Designing an antibody against a zebrafish DM10 domain

The starting design is an antibody Fv modelled against the DM10 domain of zebrafish EF-hand domain-containing family member C2. Every structure and every verdict on binding here is computed rather than measured.

Starting design: VH: QVQLQESGPGLVKPSETLSLTCTVSGFSVSSFDWHWVRQAPGKGLEWLGVIYYDGNTIYNTPFTSRLTISVDTSKNQFSLKLSSVTAADTAVYYCARELALYLDHWGQGTLVTVSS VL: EIVLTQSPDFQSVTPKEKVTITCRASQSVFIFLHWYQQKPDQSPKLLIKHATELVSGIPSRFSGSGSGTDFTLTINSLEAEDAATYYCQQSSDERPTFGQGTKLEIK

Target: DKQVLCFDAYFNEAVPQRREEKYRVRKCKIYFYLEDDTIQVVEPEFKNSGIPQGTLIRRHRIPLPAPKDDCFYNVHHFNINQEVLFYSRNFMITDCDPFTRNFLVKMG

Modelled complex:
């Protein structure tokens, strides 16, 4: 199936020049492609970067963290209020679009 | 362990086709993405192209008209053909495996000289 | 095409000193910047993956930092065997590119 799930997510990044000094929240969308279990992460409104679609992580299969890194993420790893670790970066999933919500309810 | 070994003629005449094969052991060639990278004498690394596990290919822009990368699953090999070669194509050619968007295993390299 | 510019092109360094090599990308590559070491007549060897992750079997004196466009490879307490050419490589785009290389000599 060529359907795509869309999740709202964020990750934290240190920003030493800000008043808080410790971190900045960066919001992004995680797309999960049901046809092949590939994942793409985009950052909305990525200013004047050389990345055409604001892509943060280009579409590919992402391995699970060690020690399960011989397997890849699948659809069951994604839900609201779950964290996913893509390589060295934690993403917290906070919401999803209506299509994805309906899909997750039907999946159980 | 995973081992990659390039093979092919070390000398190719101008205007002919350079043909190399990378033999993979330790893993199935159909399970990963495979790259070719070259290095002209005294120069840096130049990426040539990739063949993905699903058979799709992407080539570096200057080579799109001359380069073909293919896989032979029965021999657990993947190959490079570069047509219409010139002296500028003289280089050490490396095959490499991609894991999680980095090249974790490289062959030892094979020098191909383009000369009359 | 994403251009990676390394600095310096060449550096002669005394053993046991700290060495810093930088790589600047022409556009953001997020964390998809990797470092390779190449000794004379050898194939490249992966040192650091995903900007900061040390590859298993690589000495802990090597480390990587950065995200986005500015990246650094650091060698704490340089050893004689670290004399080599170092390359950064991005894989954020579907067409990977390499930096021009940084040659380290030990003096």
């Amino acid at each position: 199936d060529k359907q795509v799930l869309c999740f709202d997510a964020y990750f934290n990044e240190a920003v030493p020049q800000r008043r808080e000094e410790k971190y900045r929240v960066r919001k992004c969308k995680i797309y999960f492609y049901l046809e092949d279990d590939t994942i793409q992460v985009v950052e909305p409104e990525f200013k004047n970067s050389g990345i055409p679609q604001g892509t943060l992580i280009r579409r590919h299969r992402i391995p699970l963290p060690a020690p399960k890194d011989d397997c890849f993420y699948n659809v069951h790893h994604f839900n609201i209020n779950q964290e996913v670790l893509f390589y060295s970066r934690n993403f917290m999933i906070t919401d999803c679009d209506p299509f994805t919500r309906n899909f997750l309810v039907k999946m159980g | 362990q995973v081992q990659l070994q390039e093979s092919g003629p070390g000398l190719v005449k101008p205007s002919e086709t350079l043909s190399l094969t990378c033999t993979v052991s330790g893993f199935s060639v159909s399970s990963f993405d495979w790259h070719w990278v070259r290095q002209a004498p005294g120069k840096g690394l130049e990426w040539l192209g990739v063949i993905y596990y699903d058979g799709n290919t992407i080539y570096n822009t200057p080579f799109t008209s001359r380069l073909t990368i293919s896989v032979d699953t029965s021999k657990n090999q993947f190959s490079l053909k570069l047509s219409s070669v010139t002296a500028a194509d003289t280089a050490v050619y490396y095959c490499a495996r991609e894991l999680a968007l980095y090249l974790d295993h490289w062959g030892q390299g094979t020098l191909v000289t383009v000369s009359s | 095409e994403i251009v990676l510019t390394q600095s310096p092109d060449f550096q002669s360094v005394t053993p046991k000193e700290k060495v810093t090599i930088t790589c600047r990308a022409s556009q953001s590559v997020f964390i998809f910047l990797h470092w390779y070491q190449q000794k004379p007549d050898q194939s490249p060897k992966l040192l650091i993956k995903h900007a900061t992750e040390l590859v298993s079997g690589i000495p802990s004196r090597f480390s990587g930092s950065g995200s986005g466009t500015d990246f650094t490879l650091t060698i704490n307490s340089l050893e004689a065997e670290d004399a080599a050419t170092y390359y950064c490589q991005q894989s954020s785009d579907e067409r990977p590119t390499f930096g021009q290389g940084t040659k380290l000599e030990i003096k």

Numbering is sequential along each chain, not by an antibody scheme. Light-chain Phe30, Phe32 and His50 cover a largely hydrophobic target patch around Ile57 and Tyr87, and the backbone of light-chain Ser91 hydrogen-bonds to target Arg58. Heavy-chain Tyr53, Ala100 and Leu101 rest against target Arg61, Pro63 and His60, respectively.

Trial 1 combines heavy-chain Y53M and A100W with light-chain D93W. Tyr53 touches target Arg61, Ala100 meets target Pro63 and Tyr87, and Asp93 grazes target Arg58. Does this variant at least match the starting design?

Prediction: No, it falls far short. No reliable pose emerges. Two bulky tryptophans may crowd the interface, but no single mutation can be blamed.

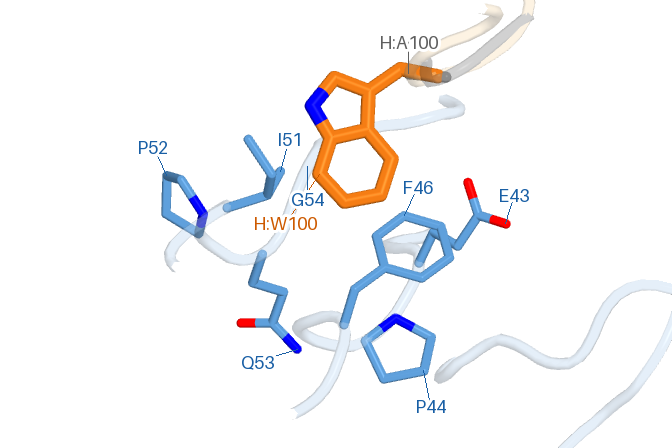
Heavy-chain A100W near target Phe46, Ile51 and Pro52, with the old binder overlaid on the new pose, the old side chain gray, the new orange and target residues blue. Each close-up shows one of several predicted models, with close polar atoms joined by dashes; the text follows the consensus of the predictions, so the two can differ.

Trial 2 pairs heavy-chain L101N with light-chain S91E. Leu101 lies against target His60, and Ser91 bonds through its backbone to target Arg58. In which direction do these mutations push binding?

Prediction: Sharply downward. The antibody cannot be placed with confidence. Lost hydrophobic packing at 101 or too little room for glutamate at 91 could be responsible.

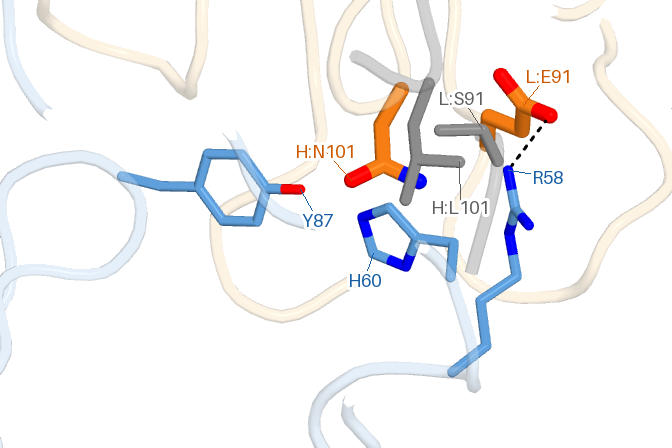
Heavy-chain L101N and light-chain S91E with target Arg58, His60 and Tyr87.

Trial 3 makes heavy-chain Y53W and light-chain H50F, replacing rings that touch target Arg61 and Tyr87, respectively. Would this tighten or loosen the grip?

Prediction: Loosen it. Both positions remain aromatic, and the pose is too uncertain for contacts to explain the decline.

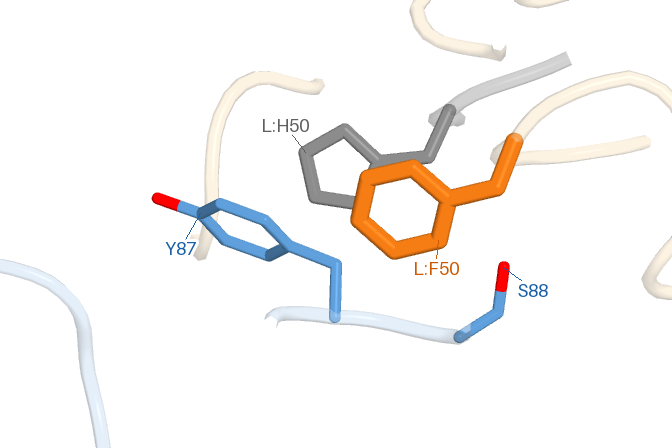
Light-chain H50F with target Tyr87 and Ser88.

Trial 4 makes heavy-chain Y53S and light-chain S91G. Tyr53 leans on target Arg61, and the Ser91 backbone bonds to target Arg58. Is the variant at least as good as the starting design?

Prediction: Yes, and it surpasses it, becoming the best design so far. Ser53 has no lasting contact, Gly91 keeps the backbone bond, and heavy-chain Glu98 gains a salt bridge to target Arg58. Smaller side chains may let these opposite charges approach, though neither mutation is tested alone.

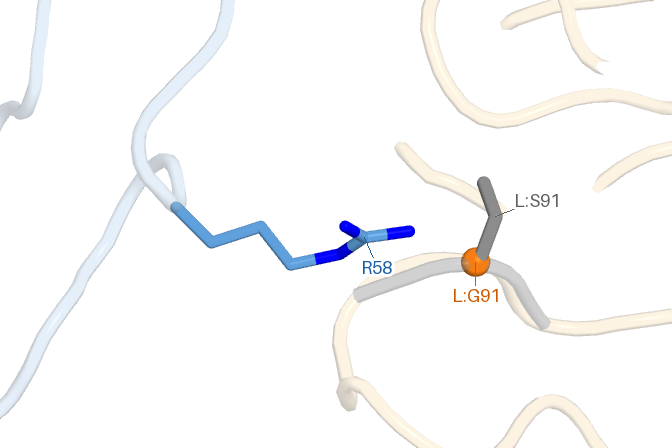
Light-chain S91G with target Arg58.

Trial 5 introduces heavy-chain S53R and D54N with light-chain S92Q. Ser53 and Asp54 make no consistent contact, while Ser92 brushes target Arg58. Which way does binding move?

Prediction: Upward, and all three mutations carry forward. The pose shifts. Arg53 hydrogen-bonds to the backbone of target Asp36 and lies against both that residue and target Arg61, despite the latter's like charge. Asn54 bonds to target Glu35, and Gln92 to the target backbone at Thr55 and Leu56. Heavy-chain Ser31 and Leu99 pick up target Arg61 and Phe72, respectively. The new hydrogen bonds plausibly outweigh the packing that light-chain Phe30 loses with target Phe11 and Leu56.

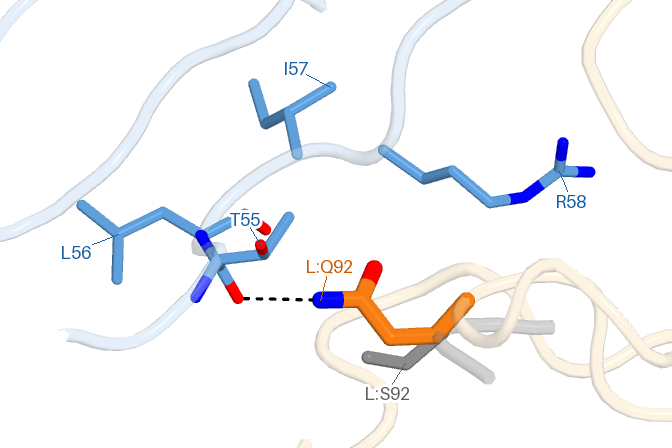
Light-chain S92Q with target Thr55, Leu56, Ile57 and Arg58.

Trial 6 makes light-chain F30W alone, where phenylalanine touches target Ile57 and Arg89. Would the grip tighten or loosen?

Prediction: It tightens, making this the best design so far. Trp30 keeps both contacts and adds target Tyr87. Its larger ring system probably spans the patch more fully.

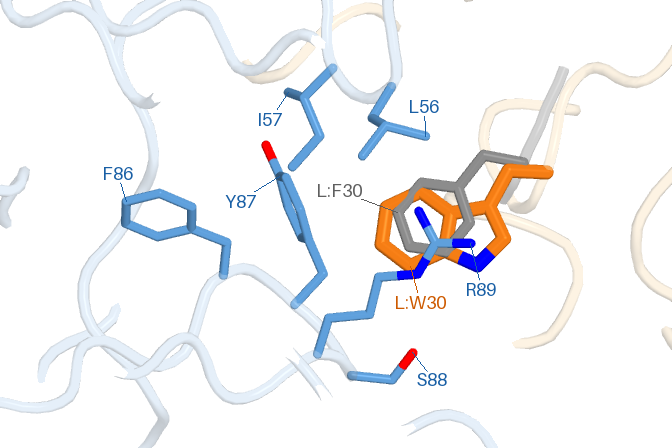
Light-chain F30W with target Ile57, Tyr87 and Arg89.

Trial 7 combines heavy-chain Y52D with light-chain W30F. Tyr52 skims target Arg58, and Trp30 covers target Ile57, Tyr87 and Arg89. Does the variant clear the bar set by the best design so far?

Prediction: No, it falls short. Asp52 finds no stable partner, and Phe30 misses target Tyr87. Giving up tryptophan could explain the decline, leaving the effect of Y52D unclear.

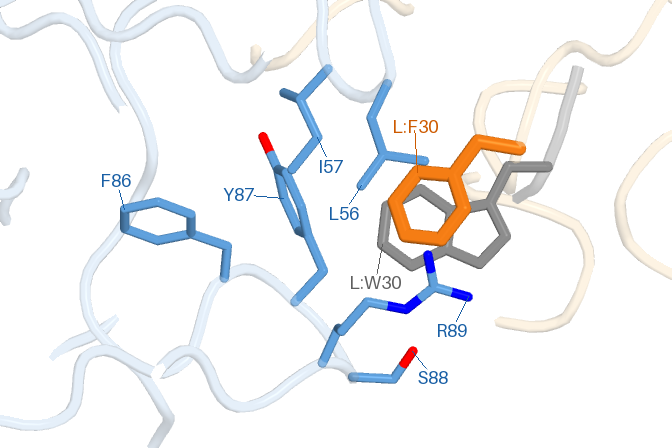
Light-chain W30F with target Ile57, Tyr87 and Arg89.

Trial 8 makes heavy-chain L101N with light-chain W30Q and H50I. Leu101 meets target His60, Trp30 spans target Ile57, Tyr87 and Arg89, and His50 also touches that tyrosine. In which direction is binding pushed?

Prediction: Steeply downward. Asn101 hydrogen-bonds to target His60, Gln30 bonds to the backbone of target Leu56, and Ile50 still touches target Tyr87. These polar bonds apparently cannot replace broad hydrophobic contact, perhaps because polar groups must shed water to form them.

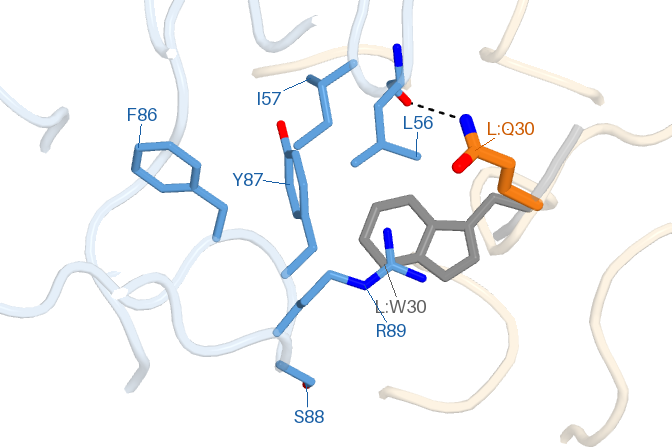
Light-chain W30Q with target Leu56, Ile57 and Tyr87.

Trial 9 joins heavy-chain L99F to light-chain T52S and D93E. Leu99 touches target Phe72, Thr52 has no regular partner, and Asp93 makes a backbone hydrogen bond to target Arg58. Would these tighten or loosen the grip?

Prediction: Neither, likely, and the mutations are not kept. Phe99 adds target Pro63 and Asp70, Ser52 remains unengaged, and Glu93 keeps the backbone bond. Light-chain Lys49 gains a salt bridge to target Asp69, but light-chain Glu53 brings a like charge near that aspartate, and heavy-chain Asn54 loses target Glu35. Gains and losses may cancel.

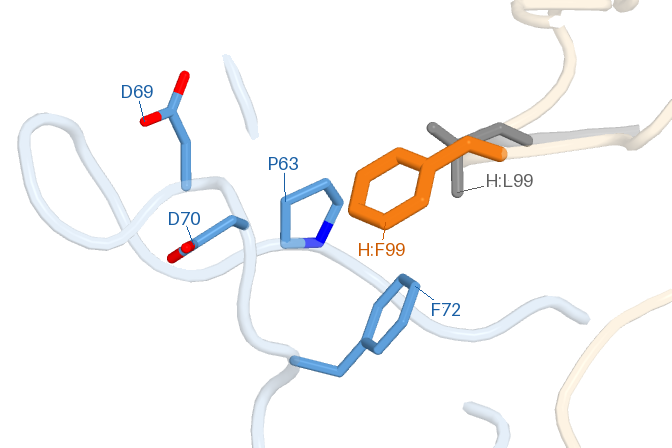
Heavy-chain L99F with target Pro63, Asp69, Asp70 and Phe72.

Trial 10 makes light-chain W30F and D93E. Trp30 rests on target Ile57, Tyr87 and Arg89, while the Asp93 backbone bonds to target Arg58. Does this variant measure up to the best design so far?

Prediction: No, it is weaker. Phe30 retains only target Arg89, while Glu93 preserves its bond. Reduced aromatic coverage is the likelier cause.

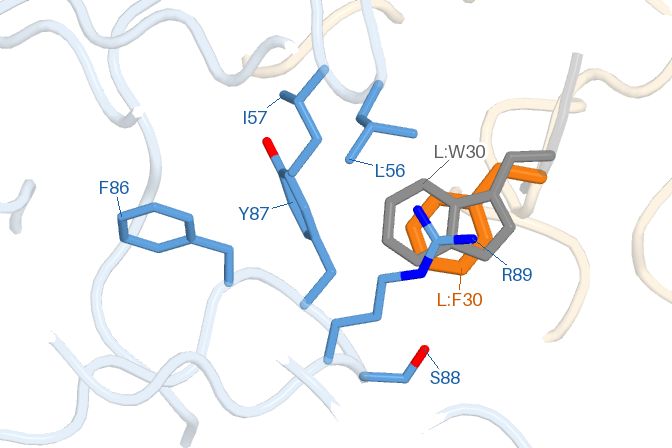
Light-chain W30F beside target Ile57, Tyr87 and Arg89.

Trial 11 combines heavy-chain G55E with light-chain W30F and R95L. Of the old residues, only Trp30 consistently touches the target, at Ile57, Tyr87 and Arg89. Which way do these mutations push binding?

Prediction: Downward. Glu55 and Leu95 find no lasting partners, and Phe30 meets target Leu56, Ile57 and Arg89 but not Tyr87. Heavy-chain Arg53 and Asn54 also lose their hydrogen bonds to target Asp36 and Glu35, which may add to the cost of the smaller ring.

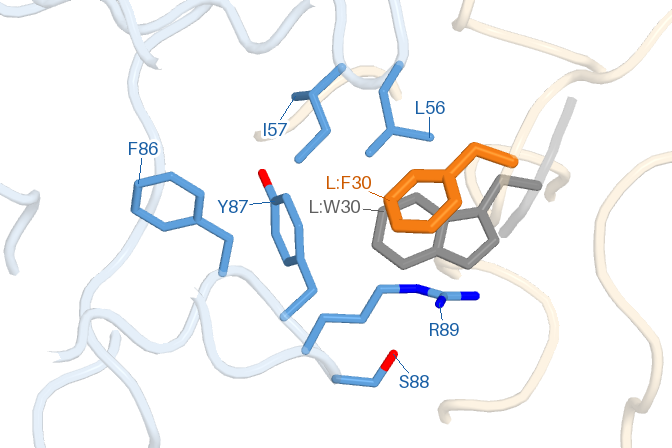
Light-chain W30F with target Leu56, Ile57, Tyr87 and Arg89.

Trial 12 makes light-chain I31W, F32L and G91W. Ile31 touches target Tyr87, Phe32 touches target Ile57 and Tyr87, and Gly91 bonds to target Arg58. Would the hold tighten or loosen?

Prediction: It loosens greatly, with no dependable pose. Crowding by the tryptophans and loss of the ring at 32 are both plausible causes.

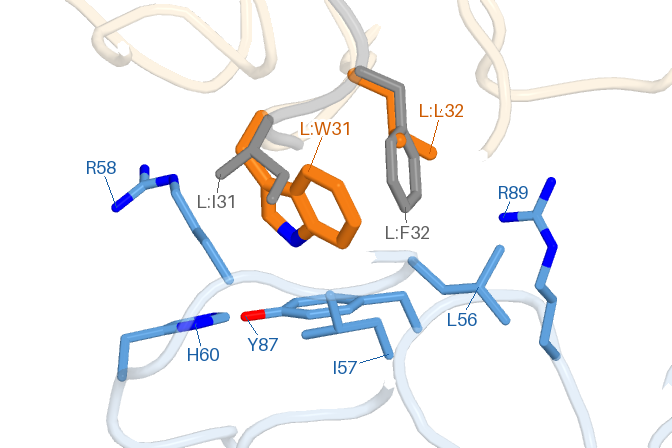
Light-chain I31W and F32L near target Ile57 and Tyr87, with the old binder overlaid on the new pose.

Trial 13 makes heavy-chain R53W, A100I and L101D. Arg53 contacts target Asp36 and Arg61, Ala100 meets target Pro63, and Leu101 meets target His60. Is this at least as good as the best design so far?

Prediction: No, it falls far below. The placement is uncertain, so contacts offer no explanation. Extra bulk at 100 or a buried charge at 101 might compound the loss of arginine.

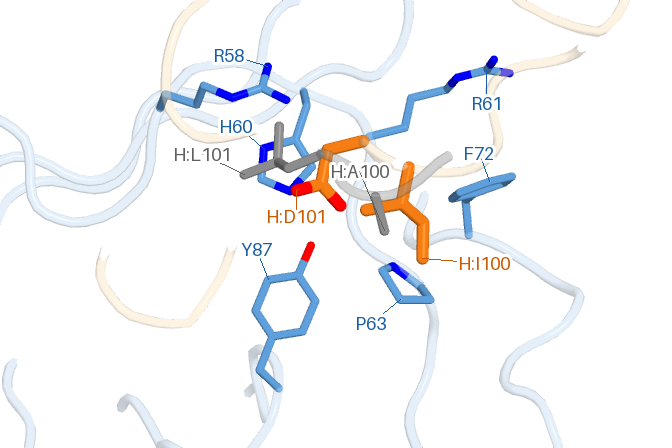
Heavy-chain A100I and L101D with target His60, Pro63 and Tyr87.

Trial 14 pairs heavy-chain R53S with light-chain W30F. Arg53 engages target Asp36 and Arg61, and Trp30 covers target Ile57, Tyr87 and Arg89. In which direction does binding go?

Prediction: Far downward. Ser53 holds no stable contact, and Phe30 trades target Tyr87 for Phe11 and Leu56. Heavy-chain Ser31 and Asn54 lose their hydrogen bonds to the target. The gap exceeds that between phenylalanine and tryptophan alone, suggesting that Arg53 contributes too.

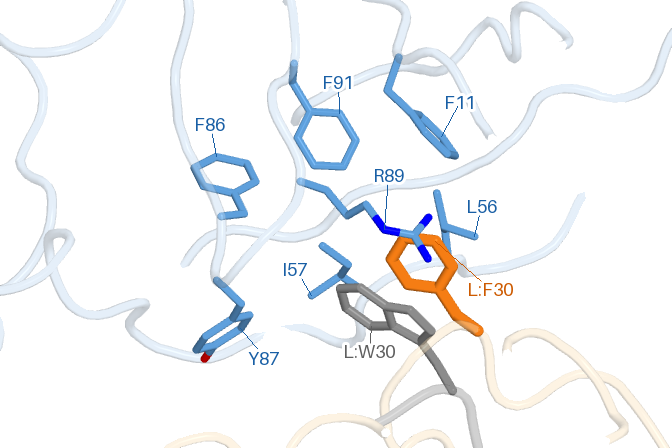
Light-chain W30F with target Phe11, Leu56, Ile57, Tyr87 and Arg89.

Trial 15 makes light-chain F32V alone, replacing a ring that lies against target Ile57 and Tyr87. Would it tighten or loosen the grip?

Prediction: Loosen it. Val32 makes no persistent contact. Although hydrophobic, valine is probably too short to reach the patch.

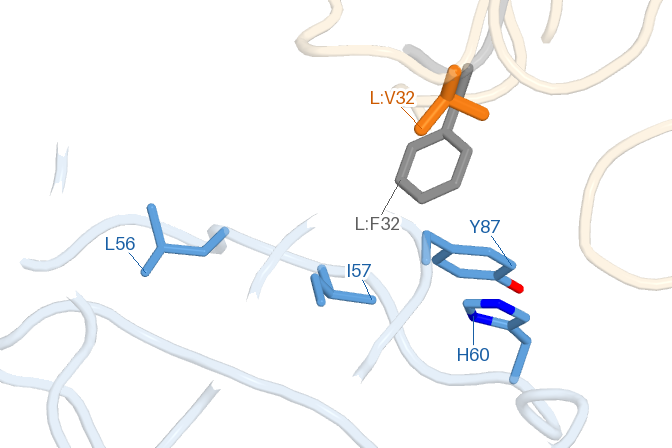
Light-chain F32V with target Ile57, His60 and Tyr87.

Trial 16 makes heavy-chain F32Q and R53W. This Phe32 only grazes target Arg61, while Arg53 touches that residue and bonds to the backbone of target Asp36. Does the variant at least equal the best design so far?

Prediction: No, it falls short. Gln32 still grazes target Arg61. Trp53 lies against target Thr38 and Arg61 without the bond to Asp36, and heavy-chain Asn54 and Leu99 lose target Glu35 and Phe72. Losing arginine's hydrogen bond may matter, though the two mutations are not separated.

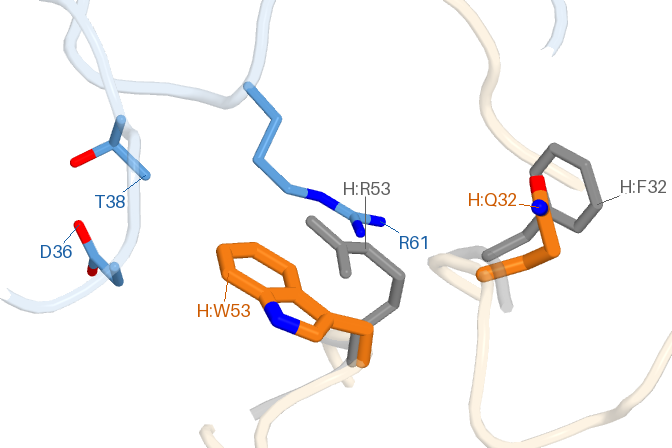
Heavy-chain R53W and F32Q near target Asp36, Thr38 and Arg61, with the old binder overlaid on the new pose.

The best design overall comes from trial 6 and carries heavy-chain Y53R and D54N with light-chain F30W, S91G and S92Q. Its interface is confidently modelled, and its predicted binding is far better than that of the starting design.

Final design: VH: QVQLQESGPGLVKPSETLSLTCTVSGFSVSSFDWHWVRQAPGKGLEWLGVIYRNGNTIYNTPFTSRLTISVDTSKNQFSLKLSSVTAADTAVYYCARELALYLDHWGQGTLVTVSS VL: EIVLTQSPDFQSVTPKEKVTITCRASQSVWIFLHWYQQKPDQSPKLLIKHATELVSGIPSRFSGSGSGTDFTLTINSLEAEDAATYYCQQGQDERPTFGQGTKLEIK

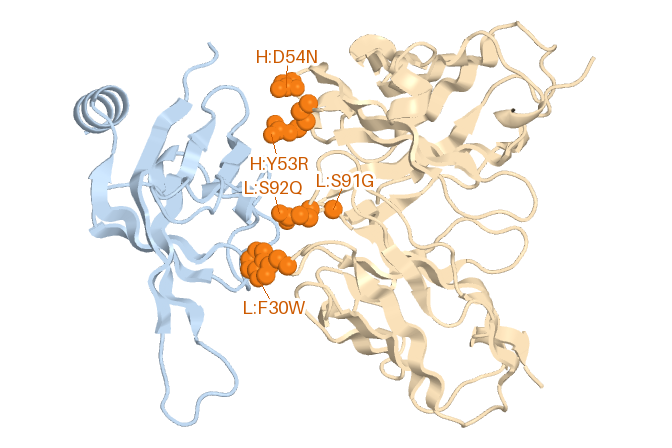
The final complex, with the target pale blue, the binder pale orange and side chains that differ from the start as orange spheres.

The predictions favor large aromatic side chains over target Ile57, Tyr87 and Arg89. Single mutations give the clearest evidence: tryptophan beats phenylalanine at light-chain 30, and phenylalanine beats valine at light-chain 32. Light-chain Ile31 and His50 complete the packing around target Tyr87.

Beside that patch, they favor polar partners, though these arrive in groups. Target Arg58 takes a salt bridge from heavy-chain Glu98 and backbone bonds from light-chain Gly91 and Asp93. The long side chains of heavy-chain Arg53 and light-chain Gln92 reach the target backbone at Asp36 and Thr55. The bond from heavy-chain Asn54 to target Glu35 seems less essential, since one variant loses it and holds level.

The predictions also favor keeping heavy-chain 99 to 101 hydrophobic against target Phe72, Pro63 and His60, with a small residue at 100. Avoid shrinking the light-chain rings at 30 and 32. On the weaker evidence of combined mutations, also avoid large side chains at light-chain 91 or heavy-chain 100, polar ones at heavy-chain 101, and tryptophan at heavy-chain 53.